# Nanobody substitutions against an HPt domain-containing protein

The target is an HPt domain-containing protein from Erythrobacteraceae.

Target sequence: MKGRPPVDDPIEEETDPELRALFEQRRQASLDAVDAALASHSIDAEQKQEIAELLHQVTGVAAYFGEADLGERCRVDERRLLQSADQQETRQLLEMLRPRLAGCETPPS

Starting nanobody (both chains are numbered sequentially): QVQLVESGGGLVQPGGSLRLSCAASGFTPDLALFAWFRQAPGKEREGVSWLFTDYDYATYVDSVKDRFTISRHNANNTVYLQMNMLKPEDTAIYYCAAAERIDLIDLNTGPYYWGQGTQVTVSS

Computed backbone of the complex, before any changes:
């Protein structure tokens, strides 16, 4: 039997379950890191770098799993996070990012 | 402008091994996916192996799964296909393929950047 590349349809139920699990794990790890940073008294450069690396991993395959909007936001927010020097700006960025990682609501657009 | 260059093809006896290389050049964006495809005489080109770079995750078609290994060297965008226990049915032109971080990637069709191919012949 030939291998299991995904079919061409973007929202096919058949996907690579191992790859999906890795994607969901990295999405959850991103959310956990964001929550930890928001709980901190001060968000330092190491936390920002950690979150940026996790967002990078989410970006890479998000569209493949039908999460193209999430992927684009992670790509943009990765860059903004690494450029942010202000605690208030950083916190606001993470507060806006958090619901997208959690999948809680459709954004207003 | 990404260029992919394969090397390492050749003639090998059944049961032998060969290592293909694919070097990416002329390029600055991150590549989210590397793949190897092959096309045997008279057949359609088919995917063989895929490497999702951010996850260091590899997947394979069943016919090669225990014999071939896709891998990547850090920092130089060079991808390899280690082919062991080669059979005459593995005879094909092998193509390296790569994809940027783009929406709607289909593993069988891309969009991909393609190499020019390297011939692998398994014969006594």
């Amino acid at each position: 039997m030939k291998g299991r590349p995904p079919v061409d349809d973007p929202i096919e139920e058949e996907t690579d379950p191992e790859l999906r699990a890795l994607f969901e794990q990295r999405r959850q790890a991103s959310l956990d890191a964001v929550d930890a940073a928001l709980a901190s008294h001060s968000i330092d450069a190491e936390q920002k770098q950690e979150i940026a690396e996790l967002l990078h991993q989410v970006t890479g395959v998000a569209a493949y799993f039908g999460e193209a909007d999430l992927g684009e936001r992670c790509r943009v927010d990765e860059r903004r996070l690494l450029q942010s020097a202000d605690q208030q700006e950083t916190r606001q960025l993470l507060e806006m990012l958090r619901p997208r990682l959690a999948g809680c609501e459709t954004p207003p657009s | 402008q990404v260029q992919l260059v394969e090397s390492g093809g050749g003639l090998v006896q059944p049961g032998g091994s060969l290592r293909l290389s694919c070097a990416a050049s002329g390029f600055t964006p991150d590549l989210a996916l590397f793949a190897w495809f092959r096309q045997a005489p008279g057949k359609e080109r088919e995917g063989v192996s895929w490497l999702f770079t951010d996850y260091d995750y590899a997947t394979y078609v069943d016919s090669v799964k225990d014999r071939f290994t896709i891998s990547r060297h850090n920092a130089n965008n060079t991808v390899y296909l280690q082919m062991n226990m080669l059979k005459p049915e593995d005879t094909a032109i092998y193509y390296c393929a790569a994809a940027e971080r783009i929406d709607l990637i289909d593993l069988n069709t891309g969009p991909y950047y393609w190499g020019q191919g390297t011939q692998v012949t398994v014969s006594s």

All structures and binding outcomes here are computed predictions, with no assay behind them.

## Variant 1

Q: What happens with nanobody substitutions D to K at position 30, D to N at 54, Y to F at 57 and R to F at 101?

A: Predicted affinity is lower. In the template, the best design so far, D30 (CDR1) hydrogen-bonds to target H56, D54 (CDR2) meets target Q57, and R101 (CDR3) meets target G60. Y57 (CDR2) hydrogen-bonds to target D16 and E18 and rests against L19 and L22. The variant cannot be placed reliably, and no single substitution can be blamed.

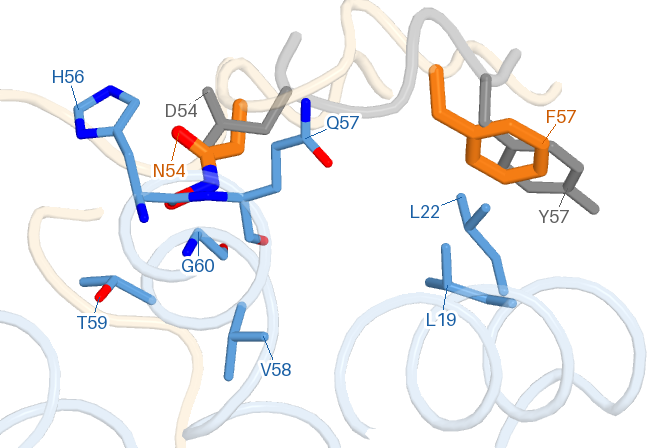
Y to F at 57 and D to N at 54 near target L19, H56 and Q57, with old side chains gray, new ones orange and target residues blue. The close-ups each come from a single predicted structure, whose polar contacts are dashed; the text goes by what most predictions agree on, which may be fewer bonds.

## Variant 2

Q: What about Y to I at position 57 alone?

A: It underperforms in silico, with no dependable binding arrangement. Isoleucine lacks both the hydroxyl and the flat ring, so it probably covers the target's D16 to L22 patch poorly.

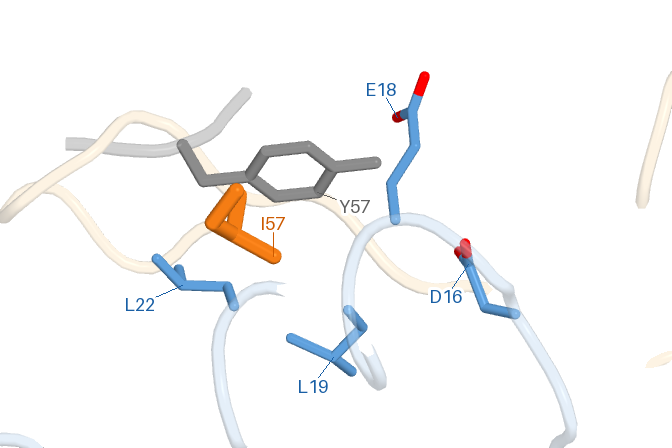
Y to I at 57, beside target D16, E18, L19 and L22.

## Variant 3

Q: How do D to G at position 30, Y to F at 55, Y to K at 57 and T to V at 59 fare?

A: The calculation disfavors them and leaves the placement uncertain. Template Y55, in CDR2, lies against target L19, L22, F23, R26 and V61 and hydrogen-bonds to the Q57 backbone, while nanobody T59 only grazes target D16. Hydrogen-bonding groups disappear at several positions, so the cause is unresolved.

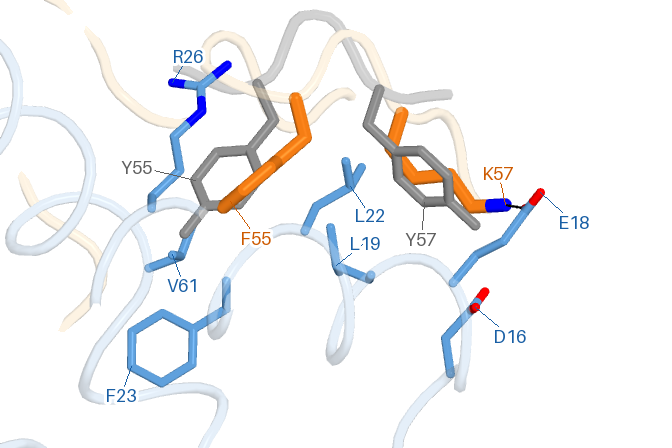
Y to F at 55 and Y to K at 57, near target D16, L19 and F23.

## Variant 4

Q: Suppose we combine Y to Q at position 55 with D to R at 106?

A: The pair is computed to be unfavorable, and its docking is unclear. Nanobody D106 (CDR3) had no persistent contact. Suspicion therefore falls on glutamine, a polar replacement for a ring facing largely hydrophobic residues.

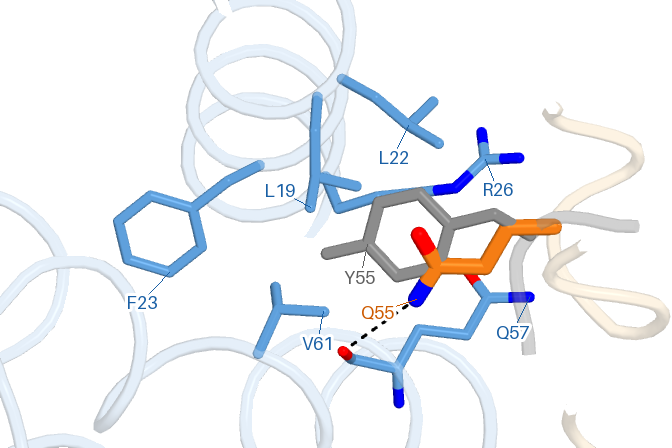
Y to Q at 55, among target L19, L22, F23 and V61.

## Variant 5

Q: What follows from D to R at position 54, Y to F at 55, Y to I at 57 and I to Q at 105?

A: Predicted affinity drops, and no trustworthy complex emerges. Nanobody I105 (CDR3) only brushed target Y64, whereas the others alter the CDR2 contacts. Isoleucine at 57 was already unfavorable alone and may be enough to explain this.

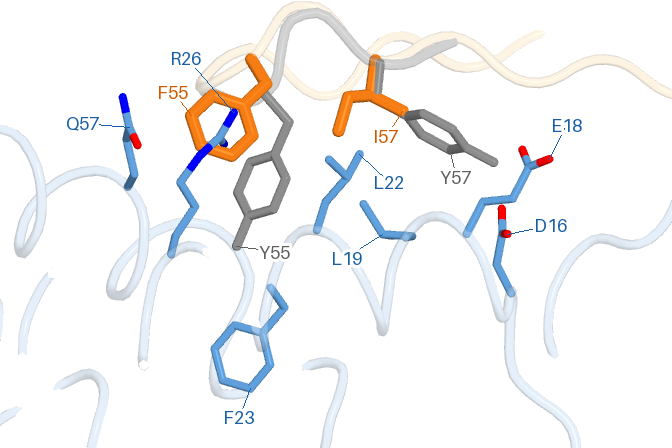
Y to F at 55 and Y to I at 57, overlaid on the template's pose near target L19 and L22.

## Variant 6

Q: And F to Y at position 52, Y to F at 55, R to E at 101 and L to R at 107?

A: This set underperforms in silico, without a settled orientation. Template F52 (CDR2) rests on target L19 and V61, and L107 (CDR3) on target Y64. Adding a hydroxyl and a charge at these hydrophobic contacts could be costly, though neither is tested separately.

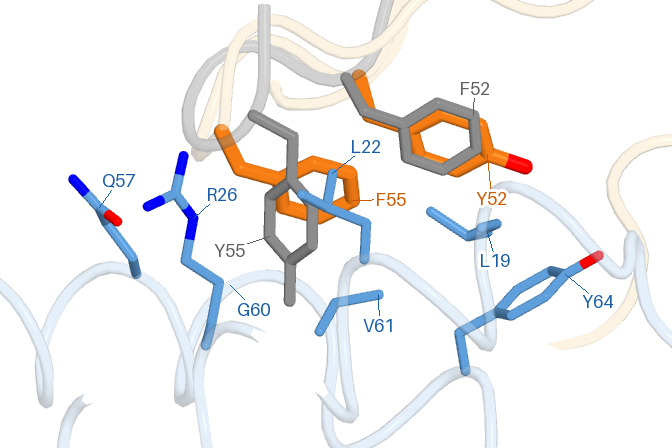
Y to F at 55 and F to Y at 52, near target L19, V61 and Y64.

## Variant 7

Q: What does F to A at position 52 do alone?

A: It is disfavored by the calculation, which finds no reliable placement. A methyl group probably cannot fill the space the ring occupied against target L19 and V61.

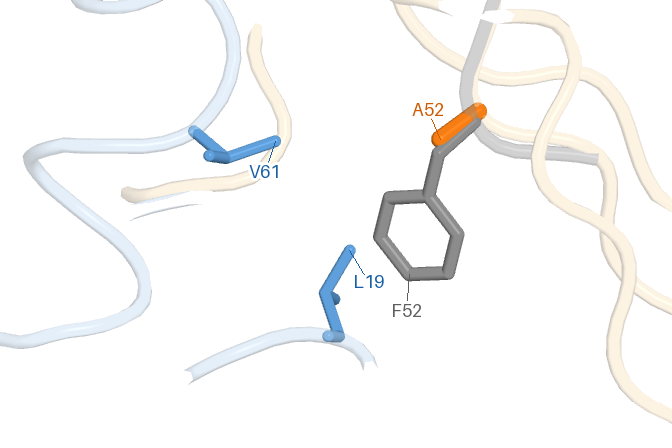
F to A at 52, overlaid on the template's pose beside target L19 and V61.

## Variant 8

Q: How does I to V at position 102, in CDR3, compare?

A: Predicted affinity is higher, and this becomes the template. Isoleucine only skimmed target A63, whereas valine meets target R75 as the nanobody shifts. Nanobody Y55 loses target F23, but R101 now hydrogen-bonds to target H56 and lies against T59. The smaller side chain may let the loop seat better.

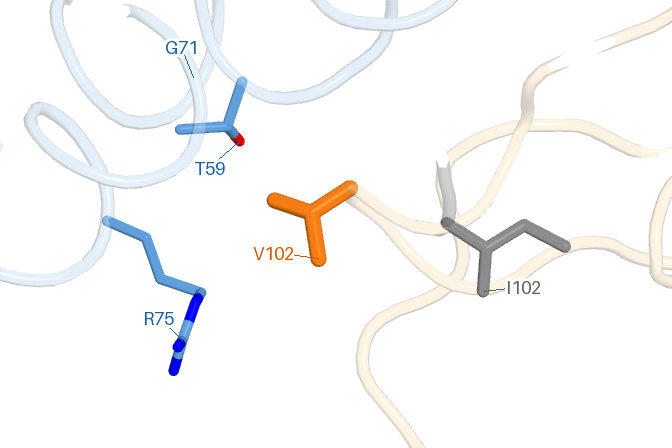
I to V at 102, with target T59, G71 and R75.

## Variant 9

Q: What comes of Y to I at position 57, T to Y at 59, R to T at 101 and I to M at 105?

A: Predicted affinity is far lower, and the binding arrangement becomes uncertain. Nanobody positions 59 and 105 made only marginal contacts. Likelier causes are the missing ring at 57 and a threonine at 101 that may not reach target H56.

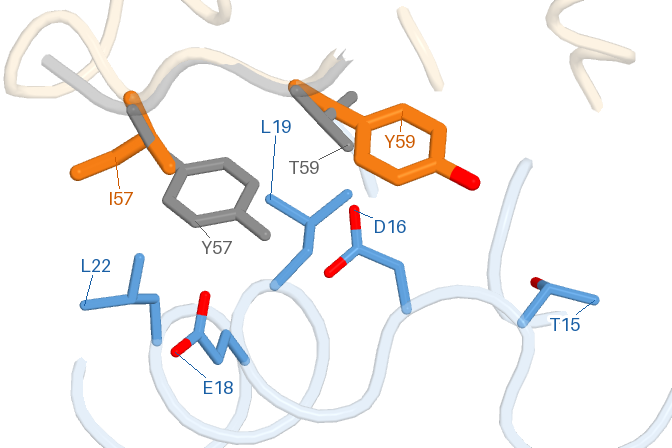
Y to I at 57 and T to Y at 59, overlaid on the template's pose near target D16, E18 and L19.

## Variant 10

Q: What is the effect of D to G at position 30 alone?

A: It is computed to be unfavorable. The hydrogen bond to target H56 disappears and glycine makes no lasting contact, although nanobody Y55 regains target F23. Aspartate appears to be a useful partner for the histidine.

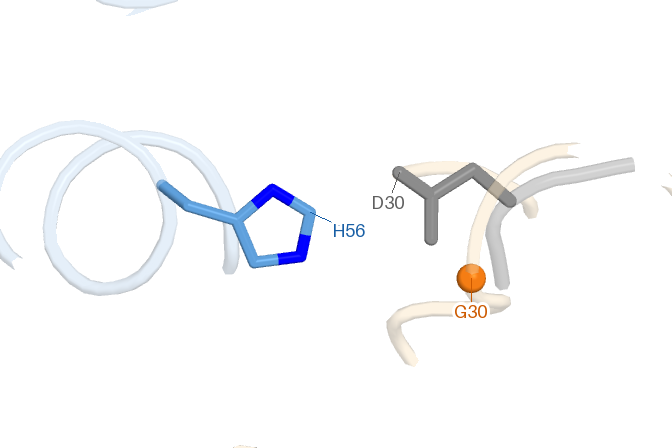
D to G at 30, beside target H56.

## Variant 11

Q: How about L to S at position 104, in CDR3?

A: The variant underperforms in silico. The backbone hydrogen bond between L104 and target Y64 gives way to a faint contact with target A63. As the nanobody shifts, its V102 loses target R75 and its Y55 regains target F23. In this template, leucine may help position the loop.

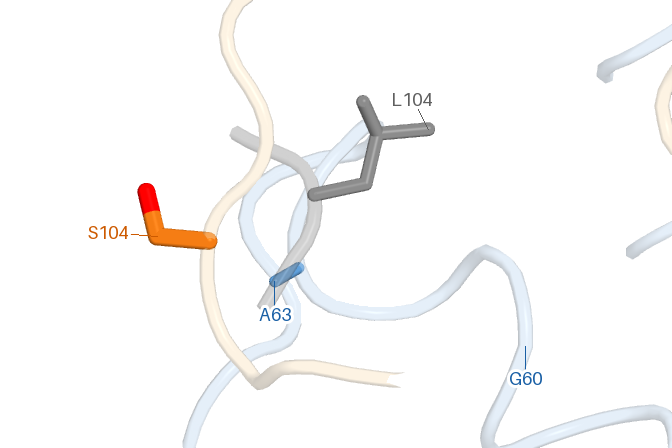
L to S at 104, with target G60 and A63.

## Variant 12

Q: What if the only substitution is Y to F at position 55?

A: The calculation strongly disfavors it and cannot place the nanobody dependably. Phenylalanine keeps the ring that faces target L19, L22, R26 and V61 but lacks the hydroxyl. This template may therefore rely on the hydrogen bond to the target's Q57 backbone.

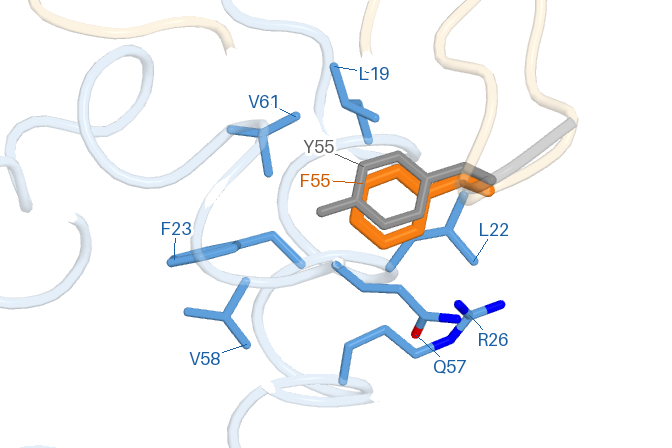
Y to F at 55, near target L19, Q57 and V61.

## Variant 13

Q: Now take Y to F at position 55 with R to Y at 101, I to P at 105 and G to A at 110. What results?

A: The combination outperforms the template in silico and replaces it. F55 keeps the ring contacts without the bond to target Q57. Y101 trades arginine's bonds with target H56 for contact with R75, P105 grazes target A63 and Y64, and A110 (CDR3) makes no consistent contact.

Nanobody F52 and V102 now reach target Y64, and D30 lies against target H56, while Y57 loses target L22 and V102 loses R75. The CDR3 substitutions apparently compensate for the missing hydroxyl, though none can be credited individually.

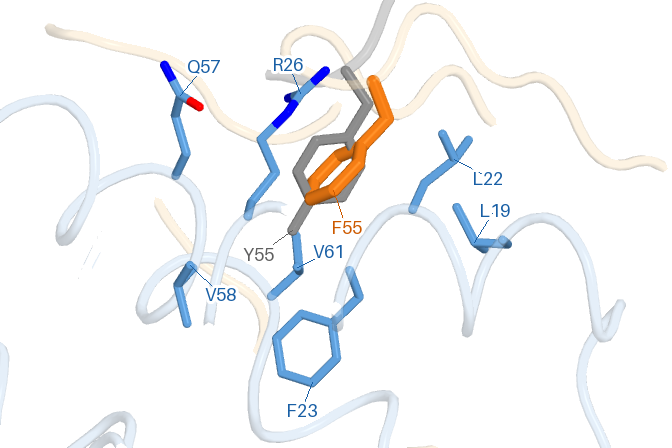
Y to F at 55, among target L19, L22, R26 and V61.

## Variant 14

Q: Where does Y to F at position 57 leave us?

A: Predicted affinity is essentially unchanged, so the template keeps Y57. Phenylalanine loses target D16, including the hydrogen bond, but stays against E18 and L19. Given the earlier isoleucine result, the ring seems to matter more than the hydroxyl.

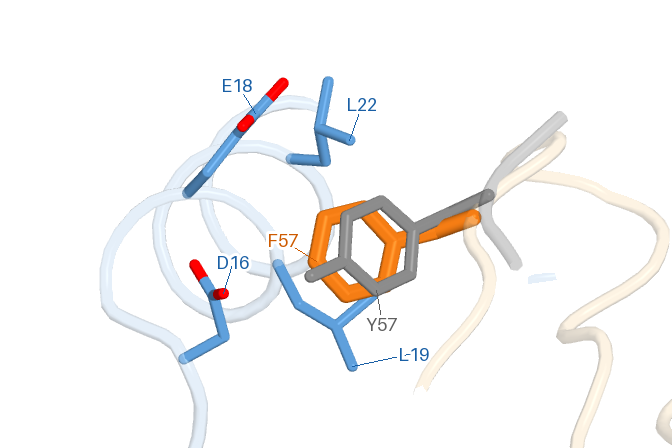
Y to F at 57, beside target D16, E18, L19 and L22.

## Variant 15

Q: What do F to M at position 34 and L to S at 104 do together?

A: The pair is favored by the calculation and carried forward. Position 34 (CDR1) has no stable target contact before or after, and 104 only brushes target A63 and Y64 either way, so these contacts do not explain the gain. Unlike in variant 11, L104 had no backbone bond to lose, which may make serine tolerable.

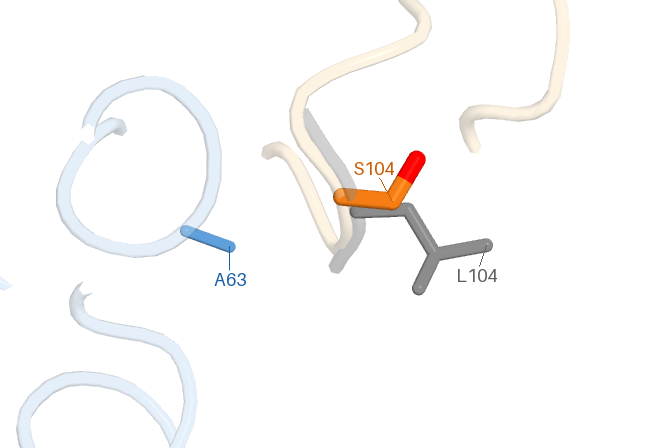
L to S at 104, near target A63.

## Variant 16

Q: What happens with F to D at position 55 and P to I at 105?

A: Predicted affinity falls sharply, with no credible placement. Template F55 contacts target L19, L22, F23, R26 and V61, whereas P105 only skims A63 and Y64. A small, charged group probably suits that mostly hydrophobic patch badly, although removing proline may also alter the loop.

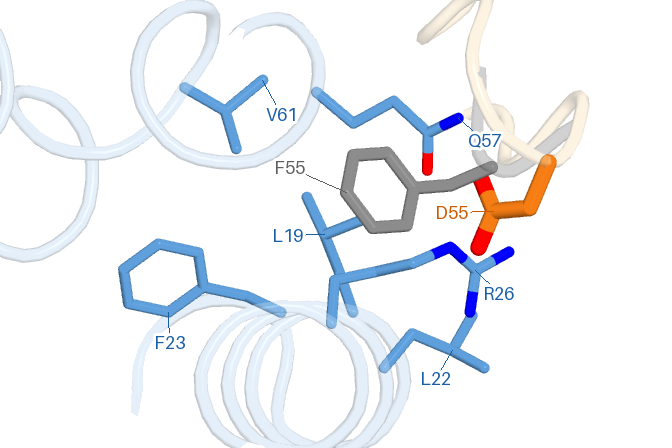
F to D at 55, overlaid on the template's pose near target L19, F23 and V61.

## What the predictions favor

Variant 15 is the best design, far ahead of the start in predicted affinity, with a moderately confident modelled interface. It carries M34, F55, Y101, V102, S104, P105 and A110.

Final sequence: QVQLVESGGGLVQPGGSLRLSCAASGFTPDLALMAWFRQAPGKEREGVSWLFTDFDYATYVDSVKDRFTISRHNANNTVYLQMNMLKPEDTAIYYCAAAEYVDSPDLNTAPYYWGQGTQVTVSS

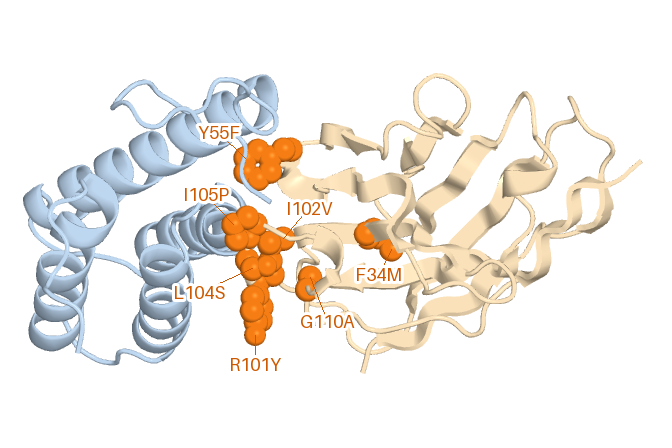
The final complex, with the target pale blue, the nanobody pale orange and side chains that differ from the start as orange spheres.

The predictions favor aromatic side chains at nanobody positions 52, 55 and 57, against the target's helical surface around L19, L22, F23 and V61. Tyrosine or phenylalanine serves at 57 in the later template, while phenylalanine at 55 is favored only alongside the CDR3 substitutions.

In CDR3, the favored design sets Y101 against target G60 and R75, and L107 against target Y64. A compact V102 contacts target A63 and Y64 and makes a backbone hydrogen bond with G60. Around this core, nanobody D30 pairs with target H56, D54 meets target Q57, and Y57 and T59 hydrogen-bond to target D16.

The calculations argue against alanine at 52, isoleucine at 57, glycine at 30 and, less directly, glutamine or aspartate at 55. Substitutions at 55 and 104 need judging in context, since ones disfavored alone also appear in favored combinations.